# Reshaping a Minibinder Surface Against a DsRNA-Binding Domain-Like Protein

The target is a dsRNA-binding domain-like protein from Cyberlindnera.

Target sequence: MEGGGGGEDQGPWNTTLFPDVEQLELLLEGDWCDRPASTWAIKKSGTLQAKVEAFTREHAHRRPKFVSRVEVPFNKLISFANESFGHDGWSTEVVDIKVLRAQSTGDGDCERHSLAVETTVRVTLKDGTHHSGTGLGVSENLPQKSMAFSKAKKEAITDGIKNCIRGFGELVLAHEEKLRKGYYTEGGLFD

Starting minibinder, the first lead: MKYDDLFGLSADQIAEYIIKEKKRYGKEDAIVILRKLYYHFVNNSSDDKGVYKYIYALRKRVMSN

Co-folded model of the target and the binder:
């Protein structure tokens, strides 16, 4: 039976959809820029943005004044995405990895390695909505080149995922503008 | 208090909470709460227009106090 496929969940959307066809359509049509986002994608992206915003505001009140801004930790951002889209409702893919700069200094046991790595990451939602983003990671003065690459790559992937998630914010902004135009004459629900 | 605790409260209880938060932390915090409520309810209701009307009425009470 297909249930033994080793996925983290049963994946009911996988059994009722044709993932290979949808994947092919995404590849052939690029970013789906001509396809309107589904109501599901808009509402779930809105939930994600609302969770991020609430976290930022809640923790800003607890921070000392000299801290200029609260950043959402990456692990928390992943948790919010899982809560908003469902664990099986979104996926990430590293589409490309480039070394932008590599520098080594010193000799022998004093050799140090610095790398800058750029990734291209794609985040895809269950309905086929996706956004690609680039990420940058930097490592400096590490004793092993493999260590320097791994650190820079990890940072670039993390940064790329964050940038993809910001791209879904555009869907939320467009939706909220439609609400404002459709339901009242001044201001919006959220201004 | 966590924003998630609001989803089971009455409209009056929610309005009182948001007004308290607005007075303590400002309008921007009230807007954050309203946005979270909006997306929670539209994801759990088939009546998008009803959710909009509910949140708008709540916003109007909050901003008037």
């Amino acid at each position: 039976m297909e249930g033994g496929g080793g996925g983290e969940d049963q994946g009911p959307w996988n059994t009722t959809l044709f993932p290979d066809v949808e994947q092919l359509e995404l590849l052939l049509e690029g970013d789906w820029c001509d396809r309107p986002a589904s109501t599901w994608a808009i509402k779930k992206s809105g939930t994600l943005q609302a969770k991020v915003e609430a976290f930022t505001r809640e923790h800003a009140h607890r921070r000392p004044k000299f801290v200029s801004r609260v950043e959402v930790p990456f692990n928390k951002l992943i948790s919010f995405a899982n809560e908003s889209f469902g664990h099986d409702g979104w996926s990430t893919e590293v589409v490309d990895i480039k070394v932008l700069r590599a520098q080594s200094t010193g000799d022998g046991d004093c050799e140090r390695h610095s790398l800058a790595v750029e990734t291209t990451v794609r985040v895809t939602l269950k309905d086929g909505t996706h956004h690609s983003g680039t990420g940058l990671g930097v490592s400096e003065n590490l004793p092993q080149k493999s260590m320097a690459f791994s650190k820079a790559k990890k940072e670039a992937i993390t940064d790329g995922i964050k940038n993809c998630i910001r791209g879904f914010g555009e869907l939320v902004l467009a939706h909220e503008e439609k609400l404002r135009k459709g339901y009242y004459t001044e201001g919006g629900l959220f201004d | 208090m966590k924003y998630d605790d609001l989803f089971g409260l009455s409209a009056d209880q929610i309005a009182e909470y948001i007004i308290k938060e607005k007075k303590r932390y400002g309008k921007e915090d009230a807007i954050v709460i309203l946005r979270k409520l909006y997306y929670h309810f539209v994801n759990n209701s088939s009546d998008d227009k009803g959710v909009y009307k509910y949140i708008y009425a709540l916003r109007k009470r909050v901003m008037s106090n």

Structures and outcomes alike are computed here, so the binding effects described may differ from what an experiment would show.

## Asp29Thr

The first round replaces Asp29, on the binder's helix 3, with threonine. The substitution is strongly disfavored by the calculation, and the current lead keeps its aspartate.

Asp29 forms a salt bridge with the target's Arg57 and also hydrogen-bonds to His61, resting against that ring. The model gives no reliable placement for Thr29, so its own contacts stay unknown. Threonine is polar but uncharged, and the likeliest reason for the large loss is that it cannot replace the ionic partner of Arg57.

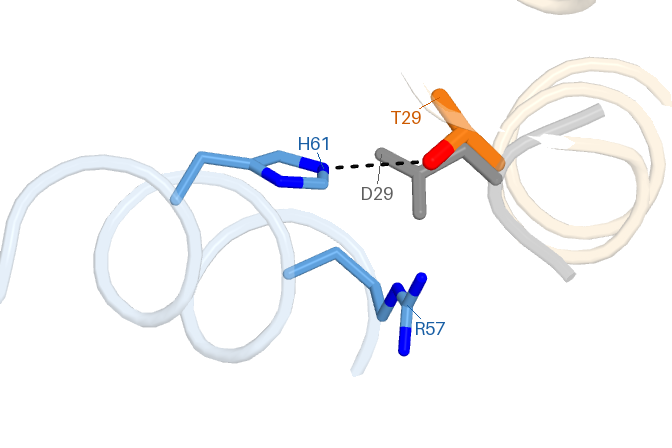
Asp29Thr in close-up, with the old side chain in gray, the new one in orange, and the target's Arg57 and His61 in blue. Here and below, any dashes link polar atoms that lie close in one sampled model; the description keeps to bonds found in a majority of the models.

## Val32Asn

This round exchanges Val32, also on helix 3, for asparagine. The new version underperforms the current lead in silico by a wide margin, so valine stays.

Val32 nestles against the target's Glu53, Ala54 and Arg57, where it can touch the methyl group of Ala54 and the carbon-rich parts of its neighbors. The placement of Asn32 is uncertain. A plausible reason for the drop is the cost of burying a polar amide where a small hydrophobic group had been, with no dependable new hydrogen bond in return.

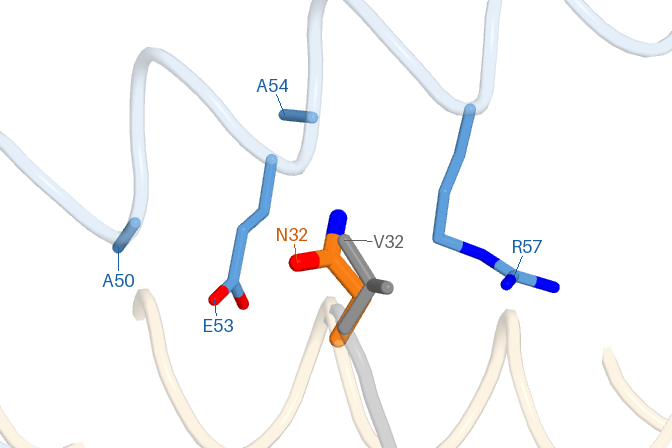
Val32Asn in close-up, with the target's Ala50, Glu53, Ala54 and Arg57.

## Ile31Leu

Here Ile31, on helix 3, becomes leucine. The modelled interaction gets weaker, though not drastically, and isoleucine is retained.

Ile31 lies against the target's Phe190, a natural pairing of an aliphatic side chain with an aromatic ring. Leucine has the same number of carbons and a similar hydrophobic character, but it branches at a different point. That change of shape may be what hurts. The position of Leu31 is not predicted with confidence, so the contacts cannot confirm it.

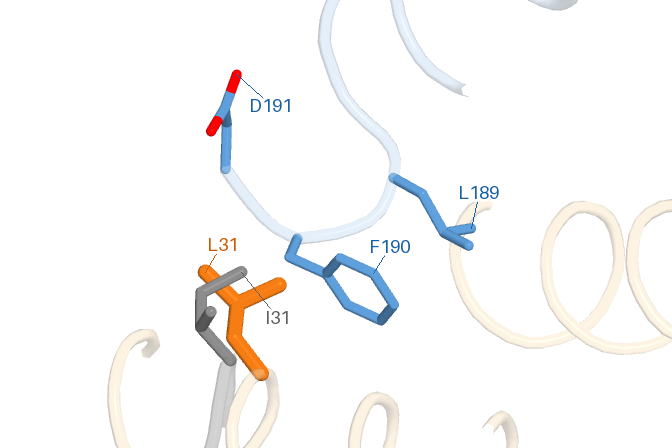
Ile31Leu in close-up, with the target's Leu189, Phe190 and Asp191.

## Val42Leu

This round lengthens Val42, near the end of helix 3, to leucine. The variant outperforms its parent in silico, and Leu42 is carried forward in the new lead.

Val42 touches the target's Lys43 and hydrogen-bonds to it through its own backbone. Leu42 keeps the side-chain contact but loses that hydrogen bond. Elsewhere, the binder's Tyr38 now reaches His175, while Tyr52 meets Leu179 and hydrogen-bonds to the backbone of Gly187. In exchange, Tyr39 leaves Lys43 and Arg59 gives up a hydrogen bond to the backbone of Gly188. Leucine's extra bulk may favor this rearrangement, which appears to outweigh the losses.

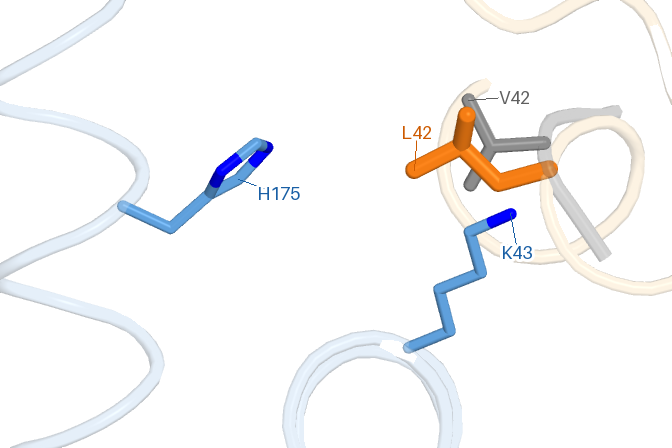
Val42Leu in close-up, with the target's Lys43 and His175.

## Asp29Leu

Position 29 is now tested with leucine in place of aspartate. The calculation disfavors the change heavily, and Asp29 remains in the lead.

The aspartate is still engaged with the target's Arg57 through a salt bridge and with His61 through a hydrogen bond. Leucine can make neither interaction with its side chain, and its modelled placement is unreliable. Polar threonine and greasy leucine both fail badly here, which suggests that the negative charge matters more than polarity or bulk alone.

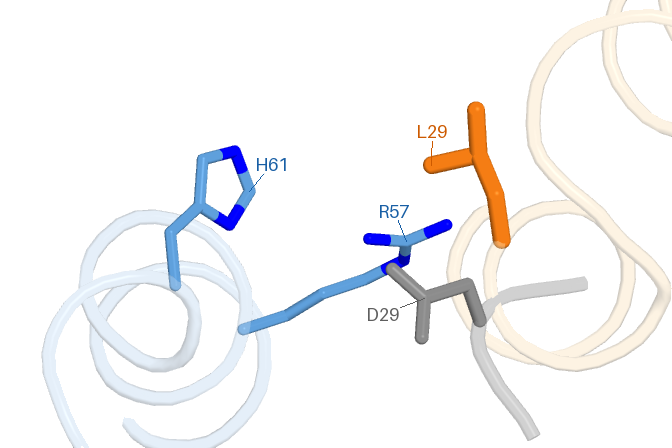
Asp29Leu in close-up, with the target's Arg57 and His61.

## Arg61Ile

This substitution swaps Arg61, on helix 4, for isoleucine. It underperforms in silico by a large margin, and the arginine is kept.

The result is striking because neither side chain has a steady contact with the target. The recorded losses lie elsewhere: Lys27 drops its hydrogen bond to the backbone of Asp191, Tyr38 leaves His175, and Tyr56 leaves Glu186. Removing a positive charge could matter at a distance, but the contacts do not show how position 61 would cause these changes.

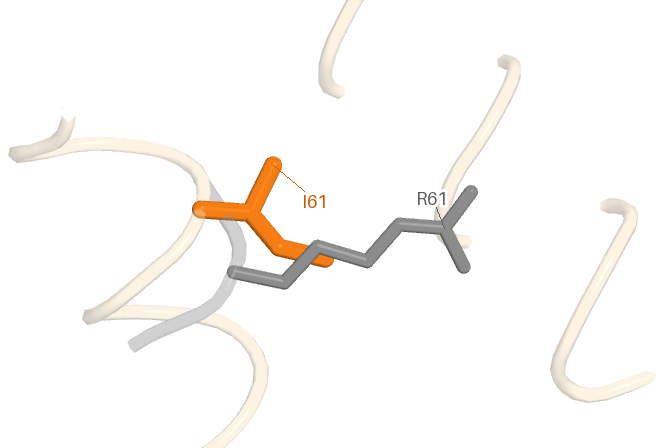
Arg61Ile in close-up, where no target residue is near enough to be drawn.

## Arg59His

The next round puts histidine in place of Arg59, on helix 4. The modelled interaction becomes much weaker, so arginine stays in the lead.

Arg59 forms a salt bridge with the target's Asp191, hydrogen-bonds to the backbone of Leu189 and Asp191, and lies along Leu189. His59 keeps only its contact and backbone hydrogen bond at Leu189. The binder also shifts on the target, and Tyr38 and Tyr52 lose contacts. Histidine is shorter and less reliably charged than arginine, which may explain why it cannot hold Asp191.

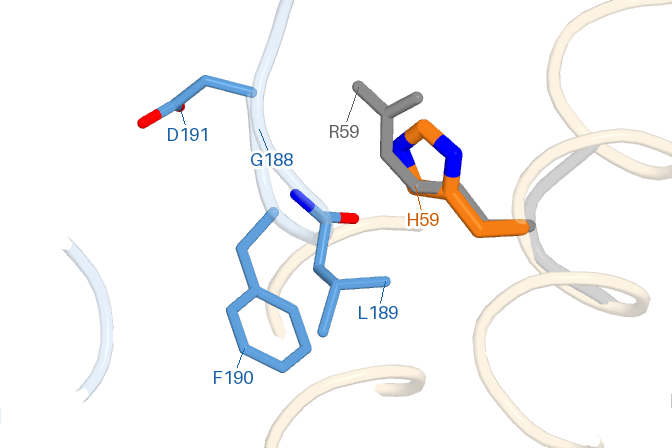
Arg59His in close-up, with the old binder laid onto the new pose and the target's Gly188, Leu189, Phe190 and Asp191.

## Lys53Glu

Here Lys53, on helix 4, is replaced by glutamate, reversing its charge. The variant is disfavored by the calculation, and the lead keeps lysine.

Neither residue touches the target steadily. In the model, however, Arg59 loses its salt bridge with the target's Asp191, and Tyr56 moves off Glu186. Both of those target residues are acidic, so adding a negative charge to this helix may be unfavorable even without direct contact. That remains a tentative reading.

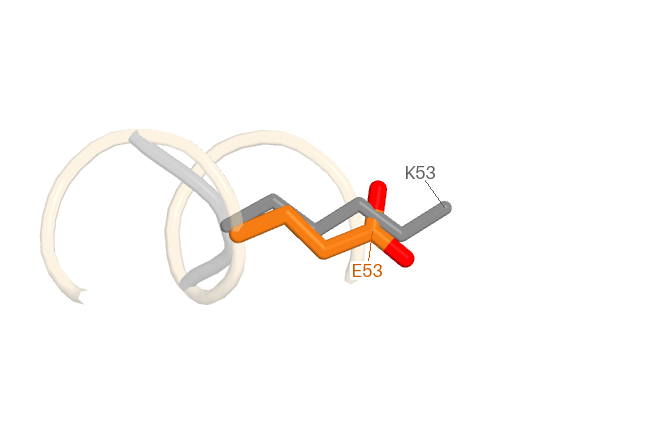
Lys53Glu in close-up, where no target residue is near enough to be drawn.

## Tyr52Val

This round trims Tyr52, on helix 4, to valine. The calculation finds next to no difference between the two, and the lead retains tyrosine.

Tyr52 rests against the target's Leu179, Tyr184 and Leu189 and hydrogen-bonds to the backbone of Gly187. Val52, smaller and without a hydroxyl group, touches only Tyr183. Tyr56 picks up Tyr184 but leaves Glu186, and the salt bridge between Arg59 and Asp191 disappears. Such losses would suggest a weaker interface, so the contacts do not explain the even result.

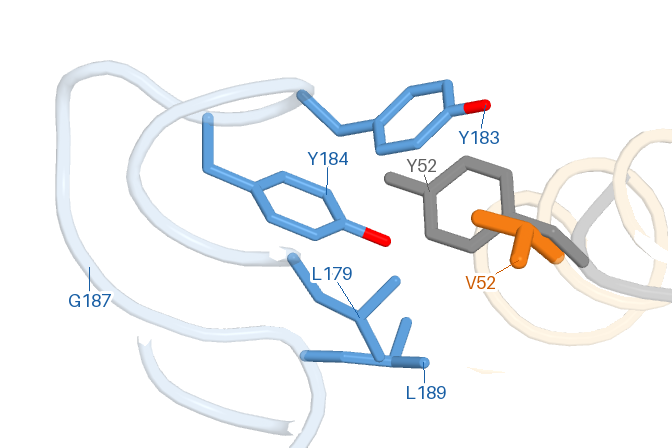
Tyr52Val in close-up, with the target's Leu179, Tyr183, Tyr184, Gly187 and Leu189.

## Leu34Ile

Leu34, on helix 3, becomes isoleucine in this round. The substitution underperforms the current lead in silico, and leucine is kept.

Leu34 has only marginal contact with the target's Phe190, whereas Ile34 meets that ring more fully. The binder also shifts, and Arg59 gains a hydrogen bond to the backbone of Gly188. These apparent gains do not account for the poorer result. Isoleucine's different branching may suit the surroundings less well, but the contact list offers no direct support for that idea.

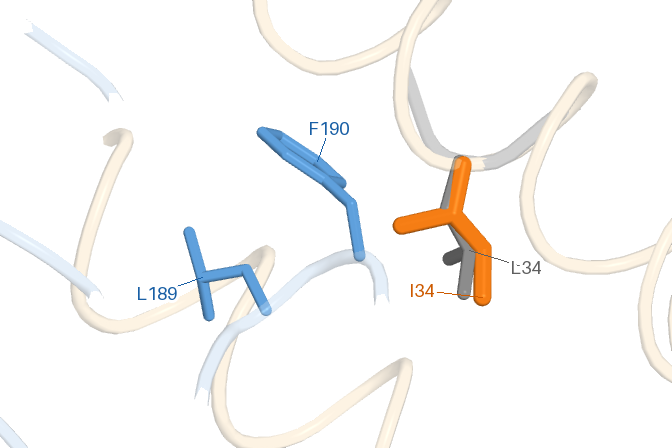
Leu34Ile in close-up, with the old binder laid onto the new pose and the target's Leu189 and Phe190.

## Lys36Tyr

This round replaces Lys36, on helix 3, with tyrosine. The modelled interaction gets much stronger, and Tyr36 joins Leu42 in the new lead.

Lys36 touches only the target's Ala50. Tyr36 covers Ala50, Lys51 and Ala54, and the binder's Met1 newly meets Ala54 and Phe80. One hydrogen bond, from Asn43 to Lys44, is lost. The broad aromatic ring probably suits this alanine-lined surface better than a flexible, charged chain, and replacing lysine also removes a positive charge from the vicinity of the target's Lys51.

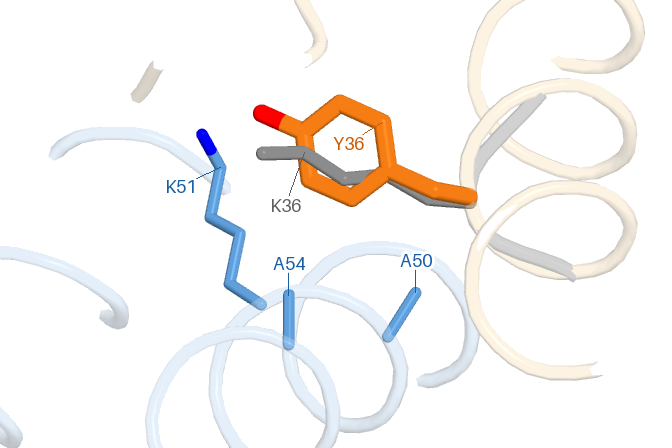
Lys36Tyr in close-up, with the target's Ala50, Lys51 and Ala54.

## Arg35Ser

Arg35, next door on helix 3, is cut back to serine. The calculation disfavors this version, and arginine remains.

Arg35 forms salt bridges with the target's Glu53 and Glu176 and also lies against Phe190. Ser35 retains only slight contact, with Leu17 and Ala50. Asn43 regains its hydrogen bond to Lys44, but Lys27 and Tyr52 lose theirs to the backbone of Asp191 and Gly187, and Tyr56 leaves Glu186. Serine is too short and uncharged to replace arginine's two ionic contacts, a likely source of the weakening.

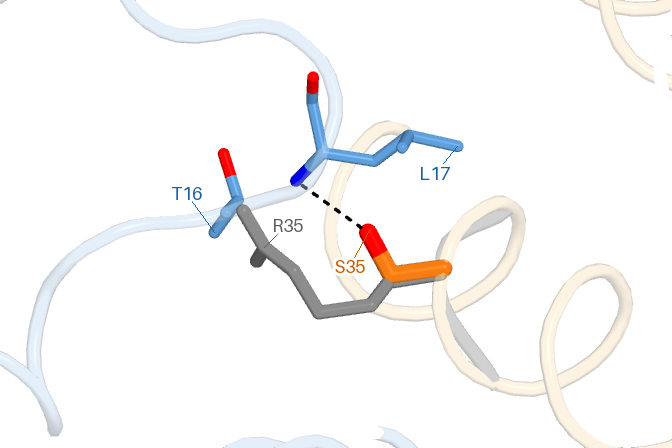
Arg35Ser in close-up, with the old binder laid onto the new pose and the target's Thr16 and Leu17.

## Asp5Glu

This round extends Asp5, on helix 1, to glutamate. The predicted binding is essentially unchanged, and the lead keeps aspartate.

Neither side chain has a steady contact with the target, and no other contact changes are recorded. The substitution preserves the negative charge and adds only a little length, so a neutral outcome is unsurprising at a position away from the modelled interface.

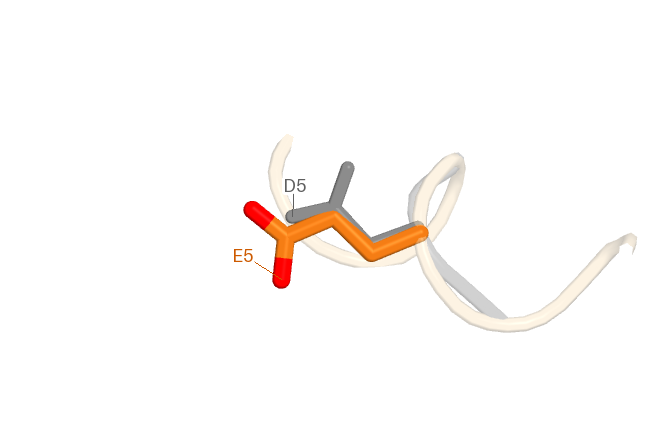
Asp5Glu in close-up, where no target residue is near enough to be drawn.

## Arg35Phe

Position 35 returns, this time with phenylalanine replacing arginine. The variant falls behind the current lead in silico, and Arg35 stays.

Phe35 finds plenty to touch on the target: Gln49, Ala50, Val172 and Phe190. Yet the salt bridges to Glu53 and Glu176 are gone. Tyr39 also loses its hydrogen bond to Glu176, although it gains contact with Lys43. Small polar serine and large aromatic phenylalanine both do worse than arginine, consistent with a need for positive charge opposite the two glutamates.

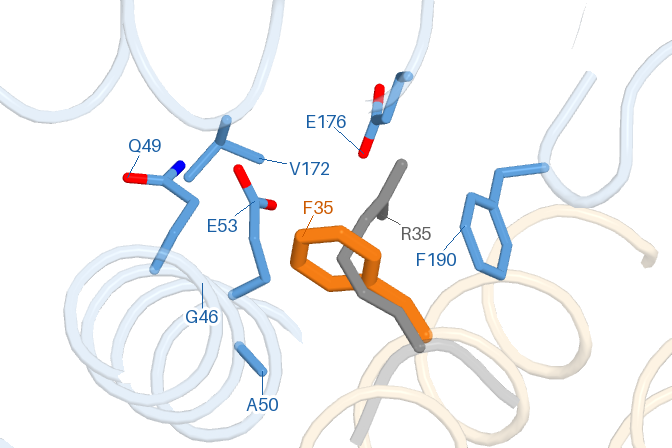
Arg35Phe in close-up, with the target's Gly46, Gln49, Ala50, Glu53, Val172, Glu176 and Phe190.

## Tyr38Ala

Here Tyr38, on helix 3, is reduced to alanine. The modelled interaction weakens greatly, and tyrosine is retained.

Tyr38 hydrogen-bonds to the target's His175 and lies among His175, Leu179, Leu189 and Phe190. Ala38 has no steady contact with the target at all. The binder shifts, Leu34 leaves Phe190, and Tyr39 leaves His175. Losing both the aromatic bulk and the hydroxyl group probably empties a central part of the interface.

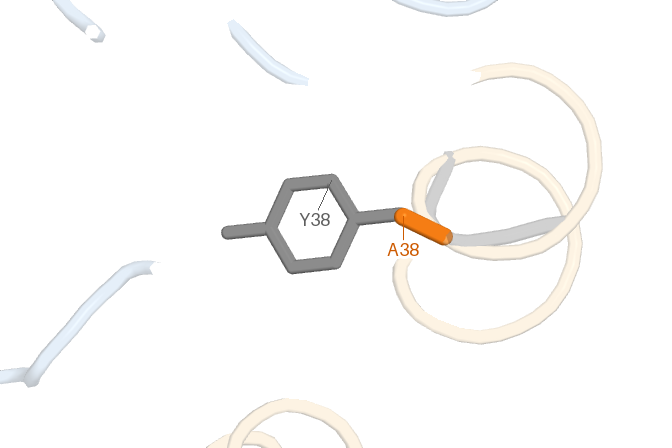
Tyr38Ala in close-up, with the old binder laid onto the new pose and no target residue near enough to be drawn.

## Leu42Gln

Leu42 is now exchanged for glutamine. The substitution is disfavored by the calculation, so leucine holds its place.

Gln42 still lies against the target's Lys43 and even forms a backbone hydrogen bond to it, as Val42 did. Meanwhile, Tyr38 loses contact with His175. Both alternatives to leucine have that backbone hydrogen bond, yet both fare worse, so it does not seem to be decisive. A hydrophobic side chain of leucine's size may simply suit the site better.

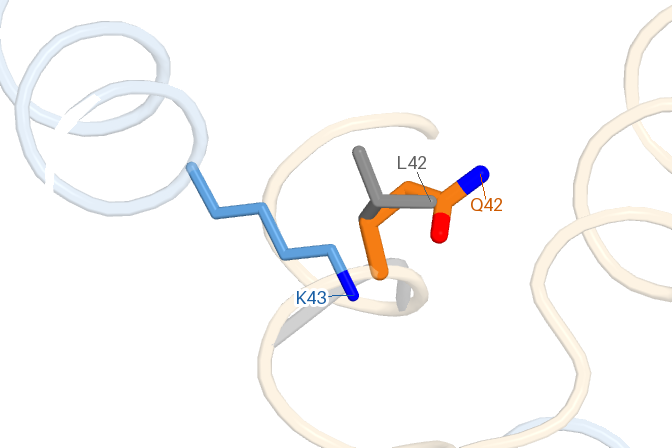
Leu42Gln in close-up, with the old binder laid onto the new pose and the target's Lys43.

## Tyr38Ile

This round gives position 38 an isoleucine instead of tyrosine. It underperforms in silico, and the lead keeps Tyr38.

Ile38 retains contact with the target's Phe190 but loses His175, Leu179 and Leu189, along with the hydrogen bond to His175. The binder's Ile31, Leu34 and Arg35 also leave Phe190. The predicted loss is smaller than with alanine, which fits the idea that hydrophobic bulk supplies part of tyrosine's value, but not all of it.

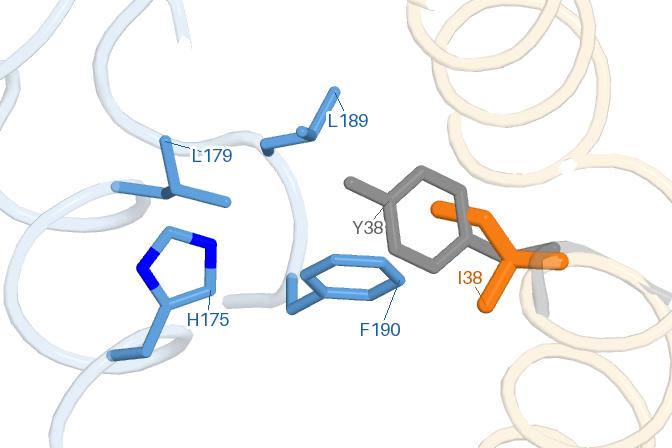
Tyr38Ile in close-up, with the target's His175, Leu179, Leu189 and Phe190.

## Glu28Ile

Glu28, on helix 3, is replaced by isoleucine. The calculation rates the two versions about equally, and glutamate stays in the lead.

Glu28 only brushes the target's Arg57, while Ile28 rests against it more firmly. Asn43 also gains a hydrogen bond to Lys44. The added contact may be offset by the loss of a negative charge near a positively charged arginine, leaving little net change.

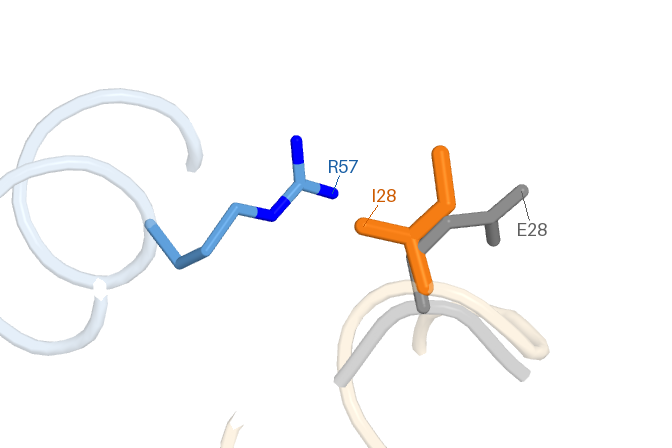
Glu28Ile in close-up, with the target's Arg57.

## The Resulting Design

The overall best design carries Val42Leu and Lys36Tyr, and the calculation favors it strongly over the starting minibinder.

Final sequence: MKYDDLFGLSADQIAEYIIKEKKRYGKEDAIVILRYLYYHFLNNSSDDKGVYKYIYALRKRVMSN

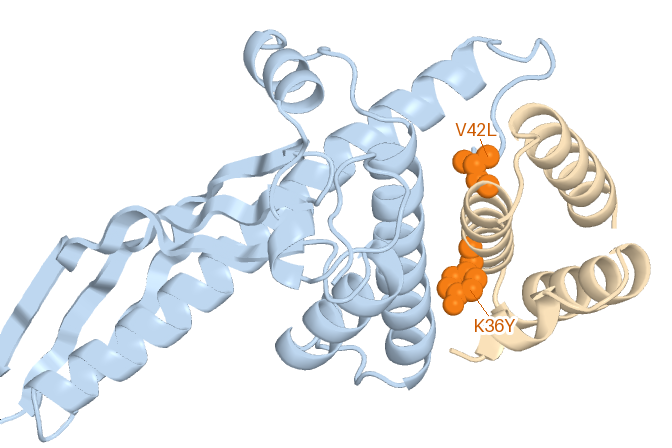
The whole final complex, with the target in pale blue, the binder in pale orange, and the side chains that differ from the start shown as orange spheres.

## What This Target Wants From a Binder

The predictions favor a binder whose helix 3 carries most of the interface, with helix 4 securing the target's loop from Glu186 to Asp191.

Charge should be matched. Position 29 favors aspartate facing the target's Arg57 and His61; neither a neutral polar nor a hydrophobic replacement suffices. Position 35 favors arginine facing Glu53 and Glu176, and Phe35 shows that extra contact does not compensate for losing it. Position 59 favors arginine over histidine near Asp191.

Hydrophobic shape also matters. Tyrosine at position 36 covers the alanine-rich patch better than lysine, while position 38 favors tyrosine over smaller alanine or non-aromatic isoleucine. Leucine is preferred at 42 over valine and glutamine. Valine at 32, isoleucine at 31 and leucine at 34 each beat the one alternative tried, though the contacts do not settle why the last two are so particular.

The predictions advise against burying unpaired polar groups, deleting charge partners, or assuming that residues without target contacts are free to change. Arg61 and Lys53 both resist the substitutions tried, for reasons that remain uncertain. Positions 5, 28 and 52 tolerate the single changes tested there. Finally, a longer contact list is not a dependable guide: some variants gain contacts and still fare worse.